The starting design is an 88-residue minibinder that lays its first and third helices against RsfS, a ribosomal silencing factor from Alphaproteobacteria.

Target sequence: MPKNHFLSLILETLKNDKAENTVAIDLNGKTNIADYMVITSGSSRRKIIAMAEHLQKTIKSTGIKKISVEGGAECDWVLLDAGDIIIHLFRPEIRDFYKLEKIWMTPQSKIVEGSNHQ

Starting binder sequence: MEKEKKKEELIEMVDFFLEVVDRFKEILREMGLDGETVKEIIKRFKKRIKEMKEDIEKSEKKEPIDKRSLRRALLRMLLELPKEVRKQ

This is the structural model for those sequences.
Amino acid sequence: MPKNHFLSLILETLKNDKAENTVAIDLNGKTNIADYMVITSGSSRRKIIAMAEHLQKTIKSTGIKKISVEGGAECDWVLLDAGDIIIHLFRPEIRDFYKLEKIWMTPQSKIVEGSNHQ
Amino acid sequence: MEKEKKKEELIEMVDFFLEVVDRFKEILREMGLDGETVKEIIKRFKKRIKEMKEDIEKSEKKEPIDKRSLRRALLRMLLELPKEVRKQ
Repeated sequence: MPKNHFLSLILETLKNDKAENTVAIDLNGKTNIADYMVITSGSSRRKIIAMAEHLQKTIKSTGIKKISVEGGAECDWVLLDAGDIIIHLFRPEIRDFYKLEKIWMTPQSKIVEGSNHQ
Repeated sequence: MEKEKKKEELIEMVDFFLEVVDRFKEILREMGLDGETVKEIIKRFKKRIKEMKEDIEKSEKKEPIDKRSLRRALLRMLLELPKEVRKQ
């Protein structure tokens, strides 16, 4: 229950910010890196930065002490490490070109929102 | 005891990342990179990860690296993969 609550909060935040093609990948039982990997897209670098900032604020409001952000302004790929959940924010062309969600997929993976995974 | 449990958790994470790098090999091939280039990129990344694994296994330190720091280092390494591809 508590881990699904945290995931739901992140997904609602992304939805409210109009993130595109959001996928949540369940990592439980496969790795100890995190409980979930969230992959989503933003239409512009500015939107990705804004979404990352909003996520940071929302996650900190839950009492989580450390959030790390990588990639930032130098590329169209931003990674947030929120402990139990790791979040990737991409420009769509980078996401499609490198097909990065495939490296995290398992047979038990599920898509929460979006249509880019079959 | 506690030191051994922490090492085991760290090693599990490192082994997972070695598998992830192998999956990225297939993606790079699908993108049209030549086989020699793919092998070289993957070899370099796996070597770095294996060195981290060896350092963890051989450490006499109480806490050689915490889990969050290791995860950050491994994920940051994966962020370098697209940059290596673009150099080609």

The binder's first helix presents mostly nonpolar side chains to target I33, F97, Y98, L100, I103 and W104. Its third helix sets leucines against the target's strands and W104, while its arginines pair with target E70 and D81. All structures and outcomes here are computed predictions, judged at the binding interface, and none is a measurement. Each candidate carries mutations made in the parent, the best binder so far.

With F to L at position 17 and I to E at position 27, predicted binding is reduced. The phenylalanine rests against target I33 and W104, whereas the leucine finds no lasting partner. The glutamate leaves target Y98 for K99 and a salt bridge with K102, and binder M31 loses target F97 and Y98. The new charge pair may be too little to repay the lost nonpolar contact.

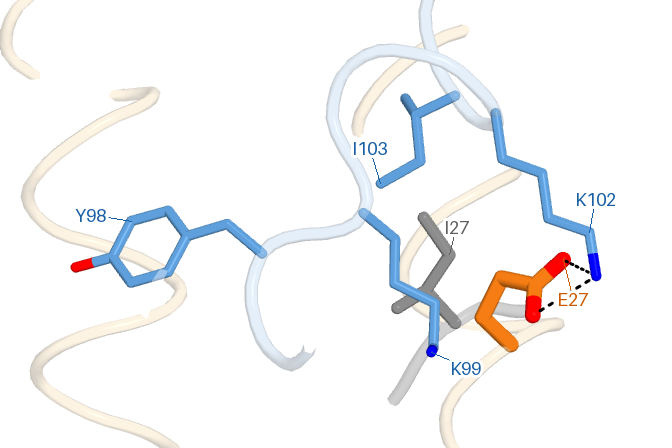
I to E at position 27 near target Y98, K99 and K102, with the old side chain gray, the new one orange and target residues blue. Throughout, dashed lines are the polar contacts of just the one model drawn; the description keeps to bonds found in a majority of the models.

Mutating E to Q at both positions 9 and 12 leaves predicted binding essentially unchanged. Position 9 keeps its hydrogen bond to target N32, which it makes through the backbone, while position 12 goes from hydrogen bonding with N32 to grazing it. Neither charge seems important, and the parent stays.

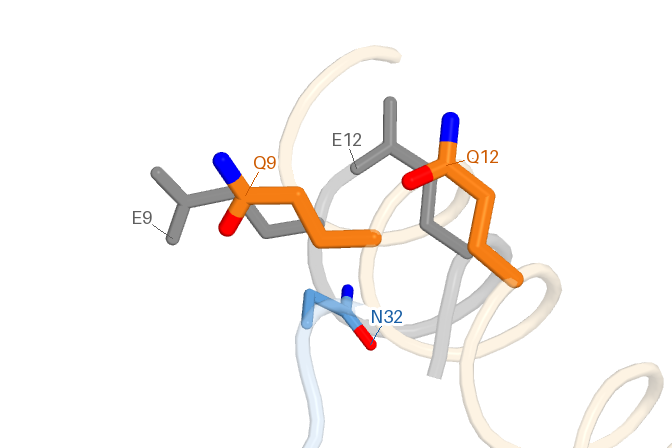
E to Q at positions 9 and 12, beside target N32.

A candidate with F to H at position 24 and L to A at position 78 is predicted to bind about as well as the parent, which is retained. Histidine keeps target I103 but loses L100, and alanine falls short of target W104. New contacts elsewhere, including a salt bridge from binder E30 to target K102, may compensate.

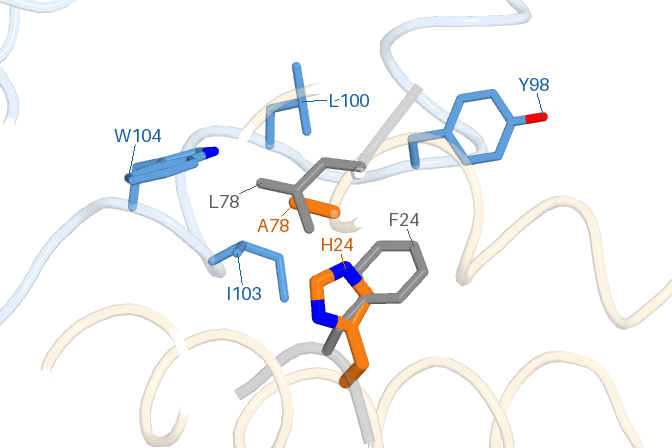
F to H at position 24 and L to A at position 78, with target L100, I103 and W104.

When F to L at position 17 accompanies R to K at position 68, the modelled interface deteriorates. Position 17 again loses target I33 and W104. Arginine 68 forms a salt bridge with target D81 and hydrogen bonds to the backbone of K66 and D81, but lysine only brushes K66. Keeping the charge apparently does not preserve a network built on arginine's branched head, though either mutation could cause the decline.

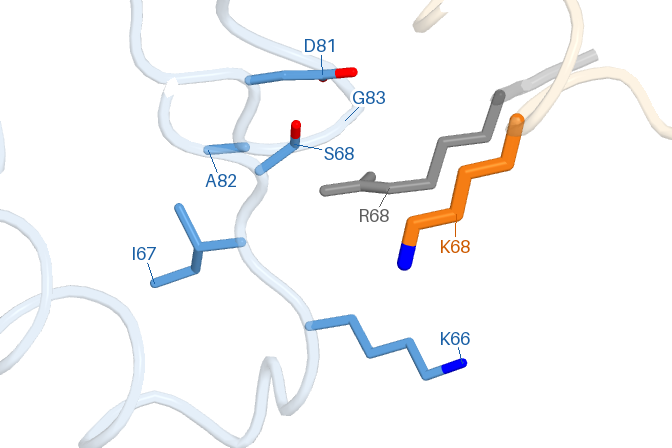
R to K at position 68, near target K66 and D81.

V to A at position 20 with L to K at position 79 improves predicted binding, and this candidate becomes the parent. Alanine keeps target I103 and gives up W104. Lysine lies along target E70 and W77 as leucine does, but also reaches target L79 and hydrogen bonds to the backbone of W77. A long chain with a positive tip plausibly suits this partly nonpolar, partly acidic patch. Binder L28 and L33 also gain target Y98 and F97, respectively, so the benefit may be spread out.

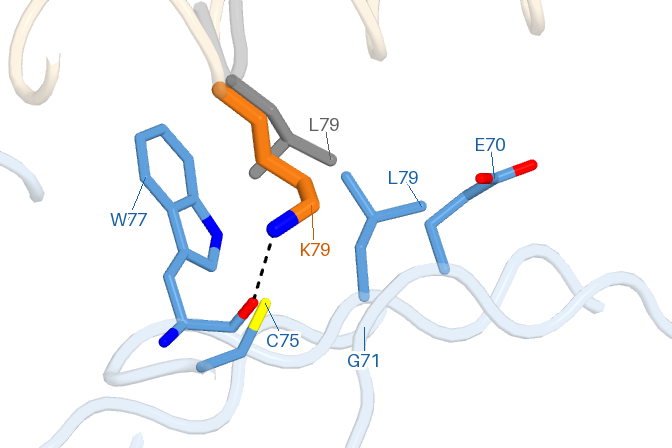
L to K at position 79, with target E70, W77 and L79.

E to G at position 9 and R to T at position 23 give a binder predicted to bind more weakly. Glycine preserves the backbone hydrogen bond to target N32. Threonine still touches target I103 but lacks arginine's hydrogen bonds to the backbone of I103 and M105, making the shorter side chain at 23 the likelier cause.

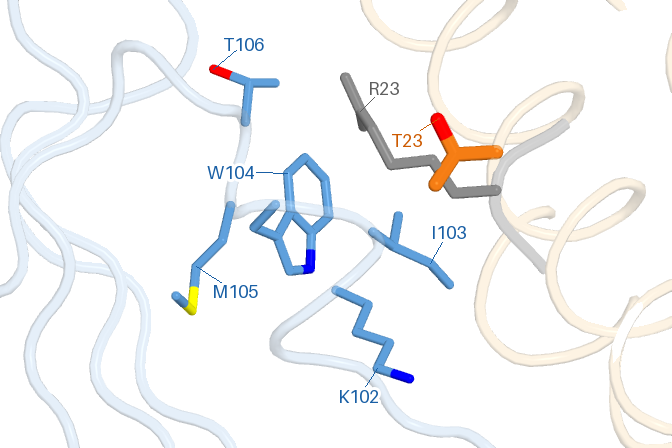
R to T at position 23, beside target I103 and M105.

Pairing R to T at position 23 with R to L at position 72 also reduces predicted binding. The same hydrogen bonds to target I103 and M105 disappear, while position 72 trades a salt bridge with target E70 for contact with S68 and D81. The repeated decline with threonine suggests that binder R23 matters.

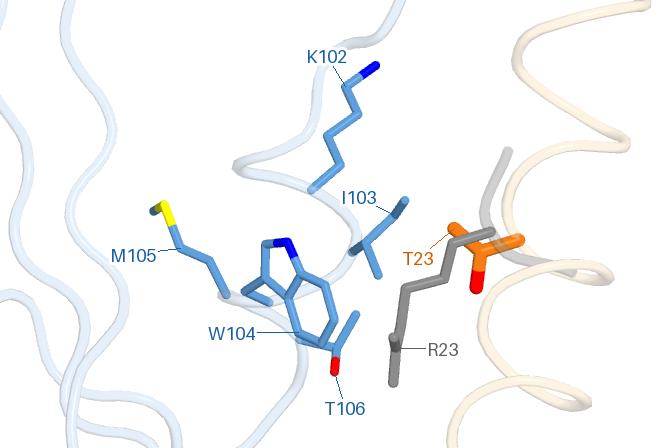
R to T at position 23, against the target stretch from K102 to T106.

The modelled interface deteriorates with A to V at position 20 and L to V at position 33. Restoring valine 20 recovers contact with target W104, but the shortened loop residue 33 no longer reaches target F97, and binder L28 loses target Y98. Contact with these aromatic rings may be worth more than extra bulk at 20.

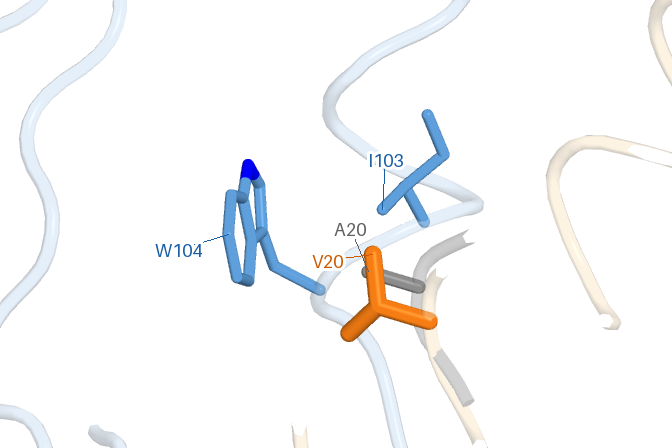
A to V at position 20, next to target I103 and W104.

With L to R at position 75 and K to W at position 79, predicted binding is greatly reduced. The binder cannot be placed reliably, so its new contacts are unknown. In the parent, L75 nestles among target L79, I86 and W104, where a charge would probably be costly to bury. Tryptophan at 79 may also be too bulky for the space lysine occupies.

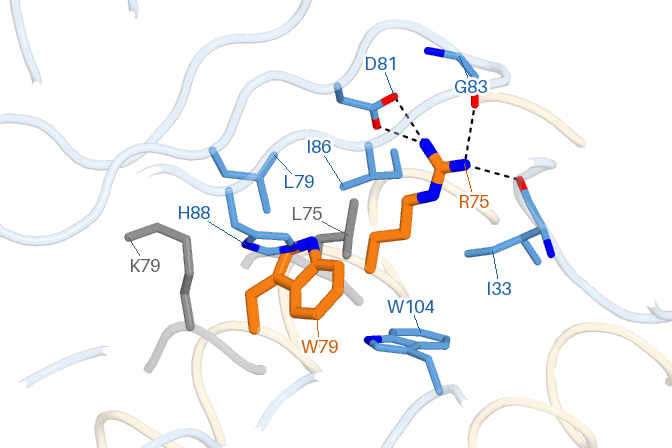
L to R at position 75 and K to W at position 79, with target L79, I86 and W104.

A candidate carrying R to A at position 23 and K to E at position 79 is predicted to bind far more weakly. Again there is no trustworthy bound arrangement. Alanine cannot supply arginine's hydrogen bonds to target I103 and M105, and glutamate would bring a negative charge near target E70, so both mutations could contribute.

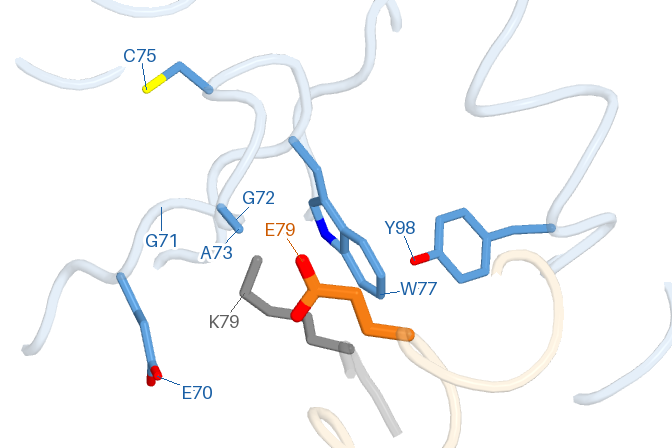
K to E at position 79, near target E70 and W77.

E to G at position 19 with R to L at position 72 improves the modelled interface, and both are carried forward. Position 19 has no stable target contact before or after. Leucine 72 again exchanges the salt bridge to target E70 for contact with S68 and D81. Its presence in an improved candidate points further to threonine 23 as the earlier liability, although the contacts do not clearly explain this gain.

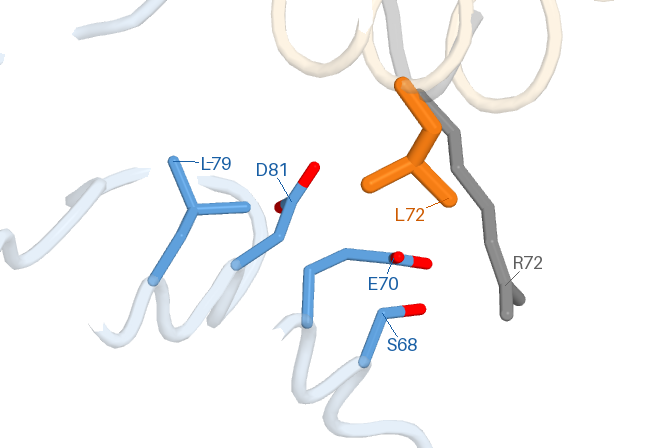
R to L at position 72, with target S68, E70 and D81.

Predicted binding falls with F to V at position 16 and M to W at position 31. Valine keeps target T31, I33 and W104 as neighbours but presumably covers them less fully than a ring. Position 31 moves from target F97 to K99, and binder R23 loses its hold on target M105.

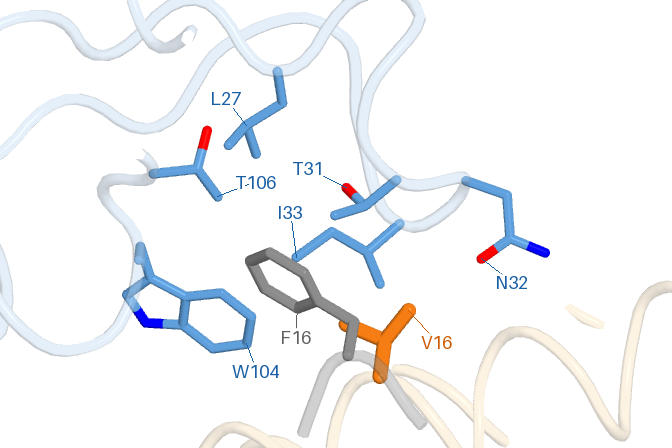
F to V at position 16, among target T31, I33 and W104.

I to P at position 65 and L to I at position 78 yield a new parent, predicted to bind more tightly. Loop residue 65 makes no lasting target contact in either form, and position 78 keeps target W104 while losing I103. The contacts do not account for the gain, though proline might stiffen the loop before the third helix.

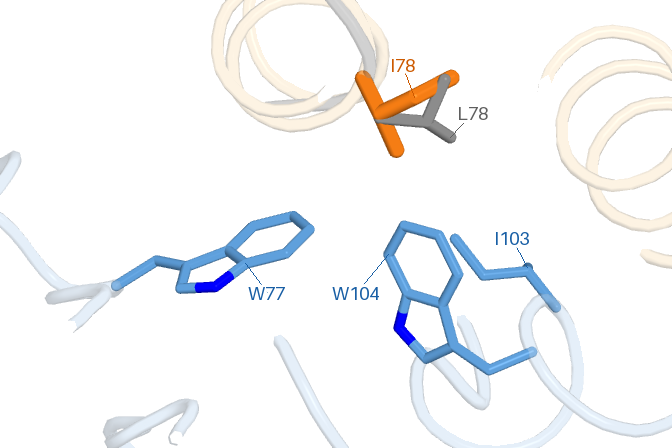
L to I at position 78, beside target I103 and W104.

After F to I at position 17 and P to V at position 82, predicted binding is improved, and both mutations are kept. Isoleucine loses target W104 but, unlike leucine here, stays on I33. Valine retains target W77, I94 and L100 and releases Y98, while binder R86 gains target I94 and Y98. Removing a proline may let the third helix settle more favourably.

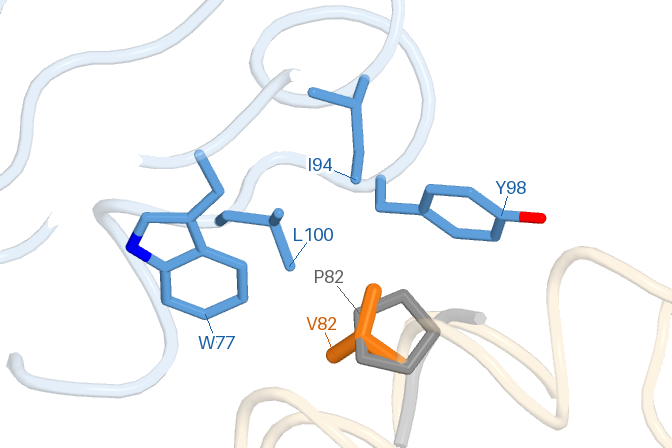
P to V at position 82, with target W77, I94, Y98 and L100.

E to G at position 9 with R to A at position 86 makes no appreciable difference to predicted binding, so the parent stands. Glycine retains the backbone hydrogen bond to target N32. Alanine keeps target Y98 but loses I94 and the salt bridge to D76, which suggests that this charge pair adds little.

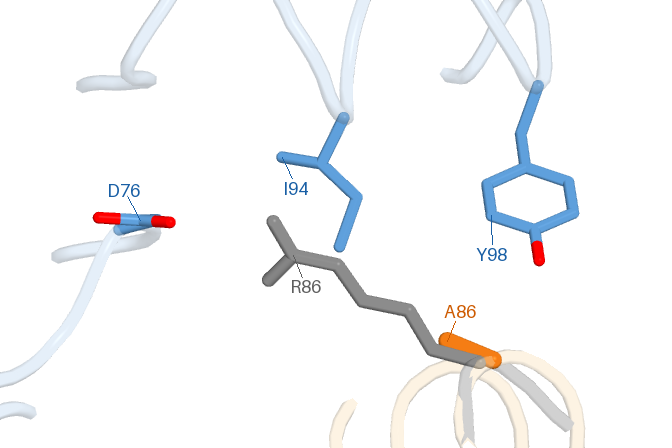
R to A at position 86, near target D76, I94 and Y98.

Combining M to K at position 31 with R to A at position 86 likewise leaves predicted binding about level, and neither is adopted. Lysine touches target F97 as methionine does, probably through its hydrocarbon stem, and the bridge to target D76 again appears dispensable.

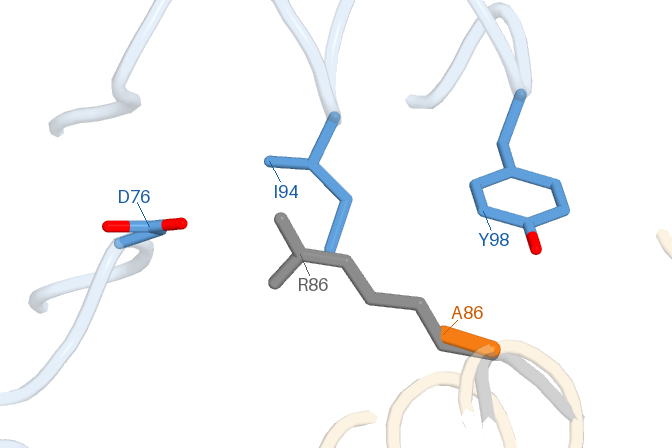
Target D76, I94 and Y98 around R to A at position 86.

The best design overall thus differs from the start by I17, G19, A20, P65, L72, I78, K79 and V82. It is predicted to bind far more tightly than the starting design, and its interface is modelled with confidence.

Final binder sequence: MEKEKKKEELIEMVDFILGAVDRFKEILREMGLDGETVKEIIKRFKKRIKEMKEDIEKSEKKEPPDKRSLRLALLRMIKELVKEVRKQ

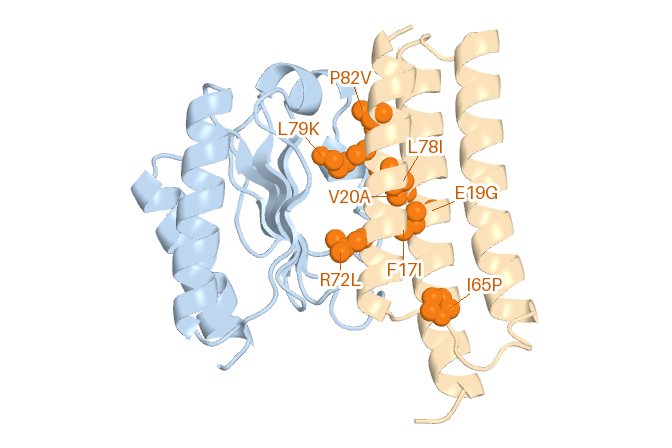
The final complex, with the target pale blue, the binder pale orange and side chains that differ from the start as orange spheres.

Against RsfS, the predictions favour a nonpolar centre bordered by long side chains that hydrogen bond to the target backbone. Because mutations come in pairs, the preference at any single position is an inference. The centre is served by an aromatic ring at binder position 16 and leucine at 75, covering target I33 and W104, and by a residue at 17 that still reaches I33. Alanine at 20, leucine at 72, isoleucine at 78 and valine at 82 all appear in improved candidates, and leucines at 28 and 33 extend coverage to target Y98 and F97.

Around this centre, the models favour binder R23 for the backbone of target I103 and M105, binder R68 and R71 for target D81 and nearby backbone, and binder K79 for target E70 and W77. The charges at binder positions 9, 12 and 86 look optional. The predictions argue against shortening the side chains at 16, 23, 33 or 68, against leucine at 17, and most strongly against combinations that put a charge at 75 or an acidic or bulky aromatic residue at 79.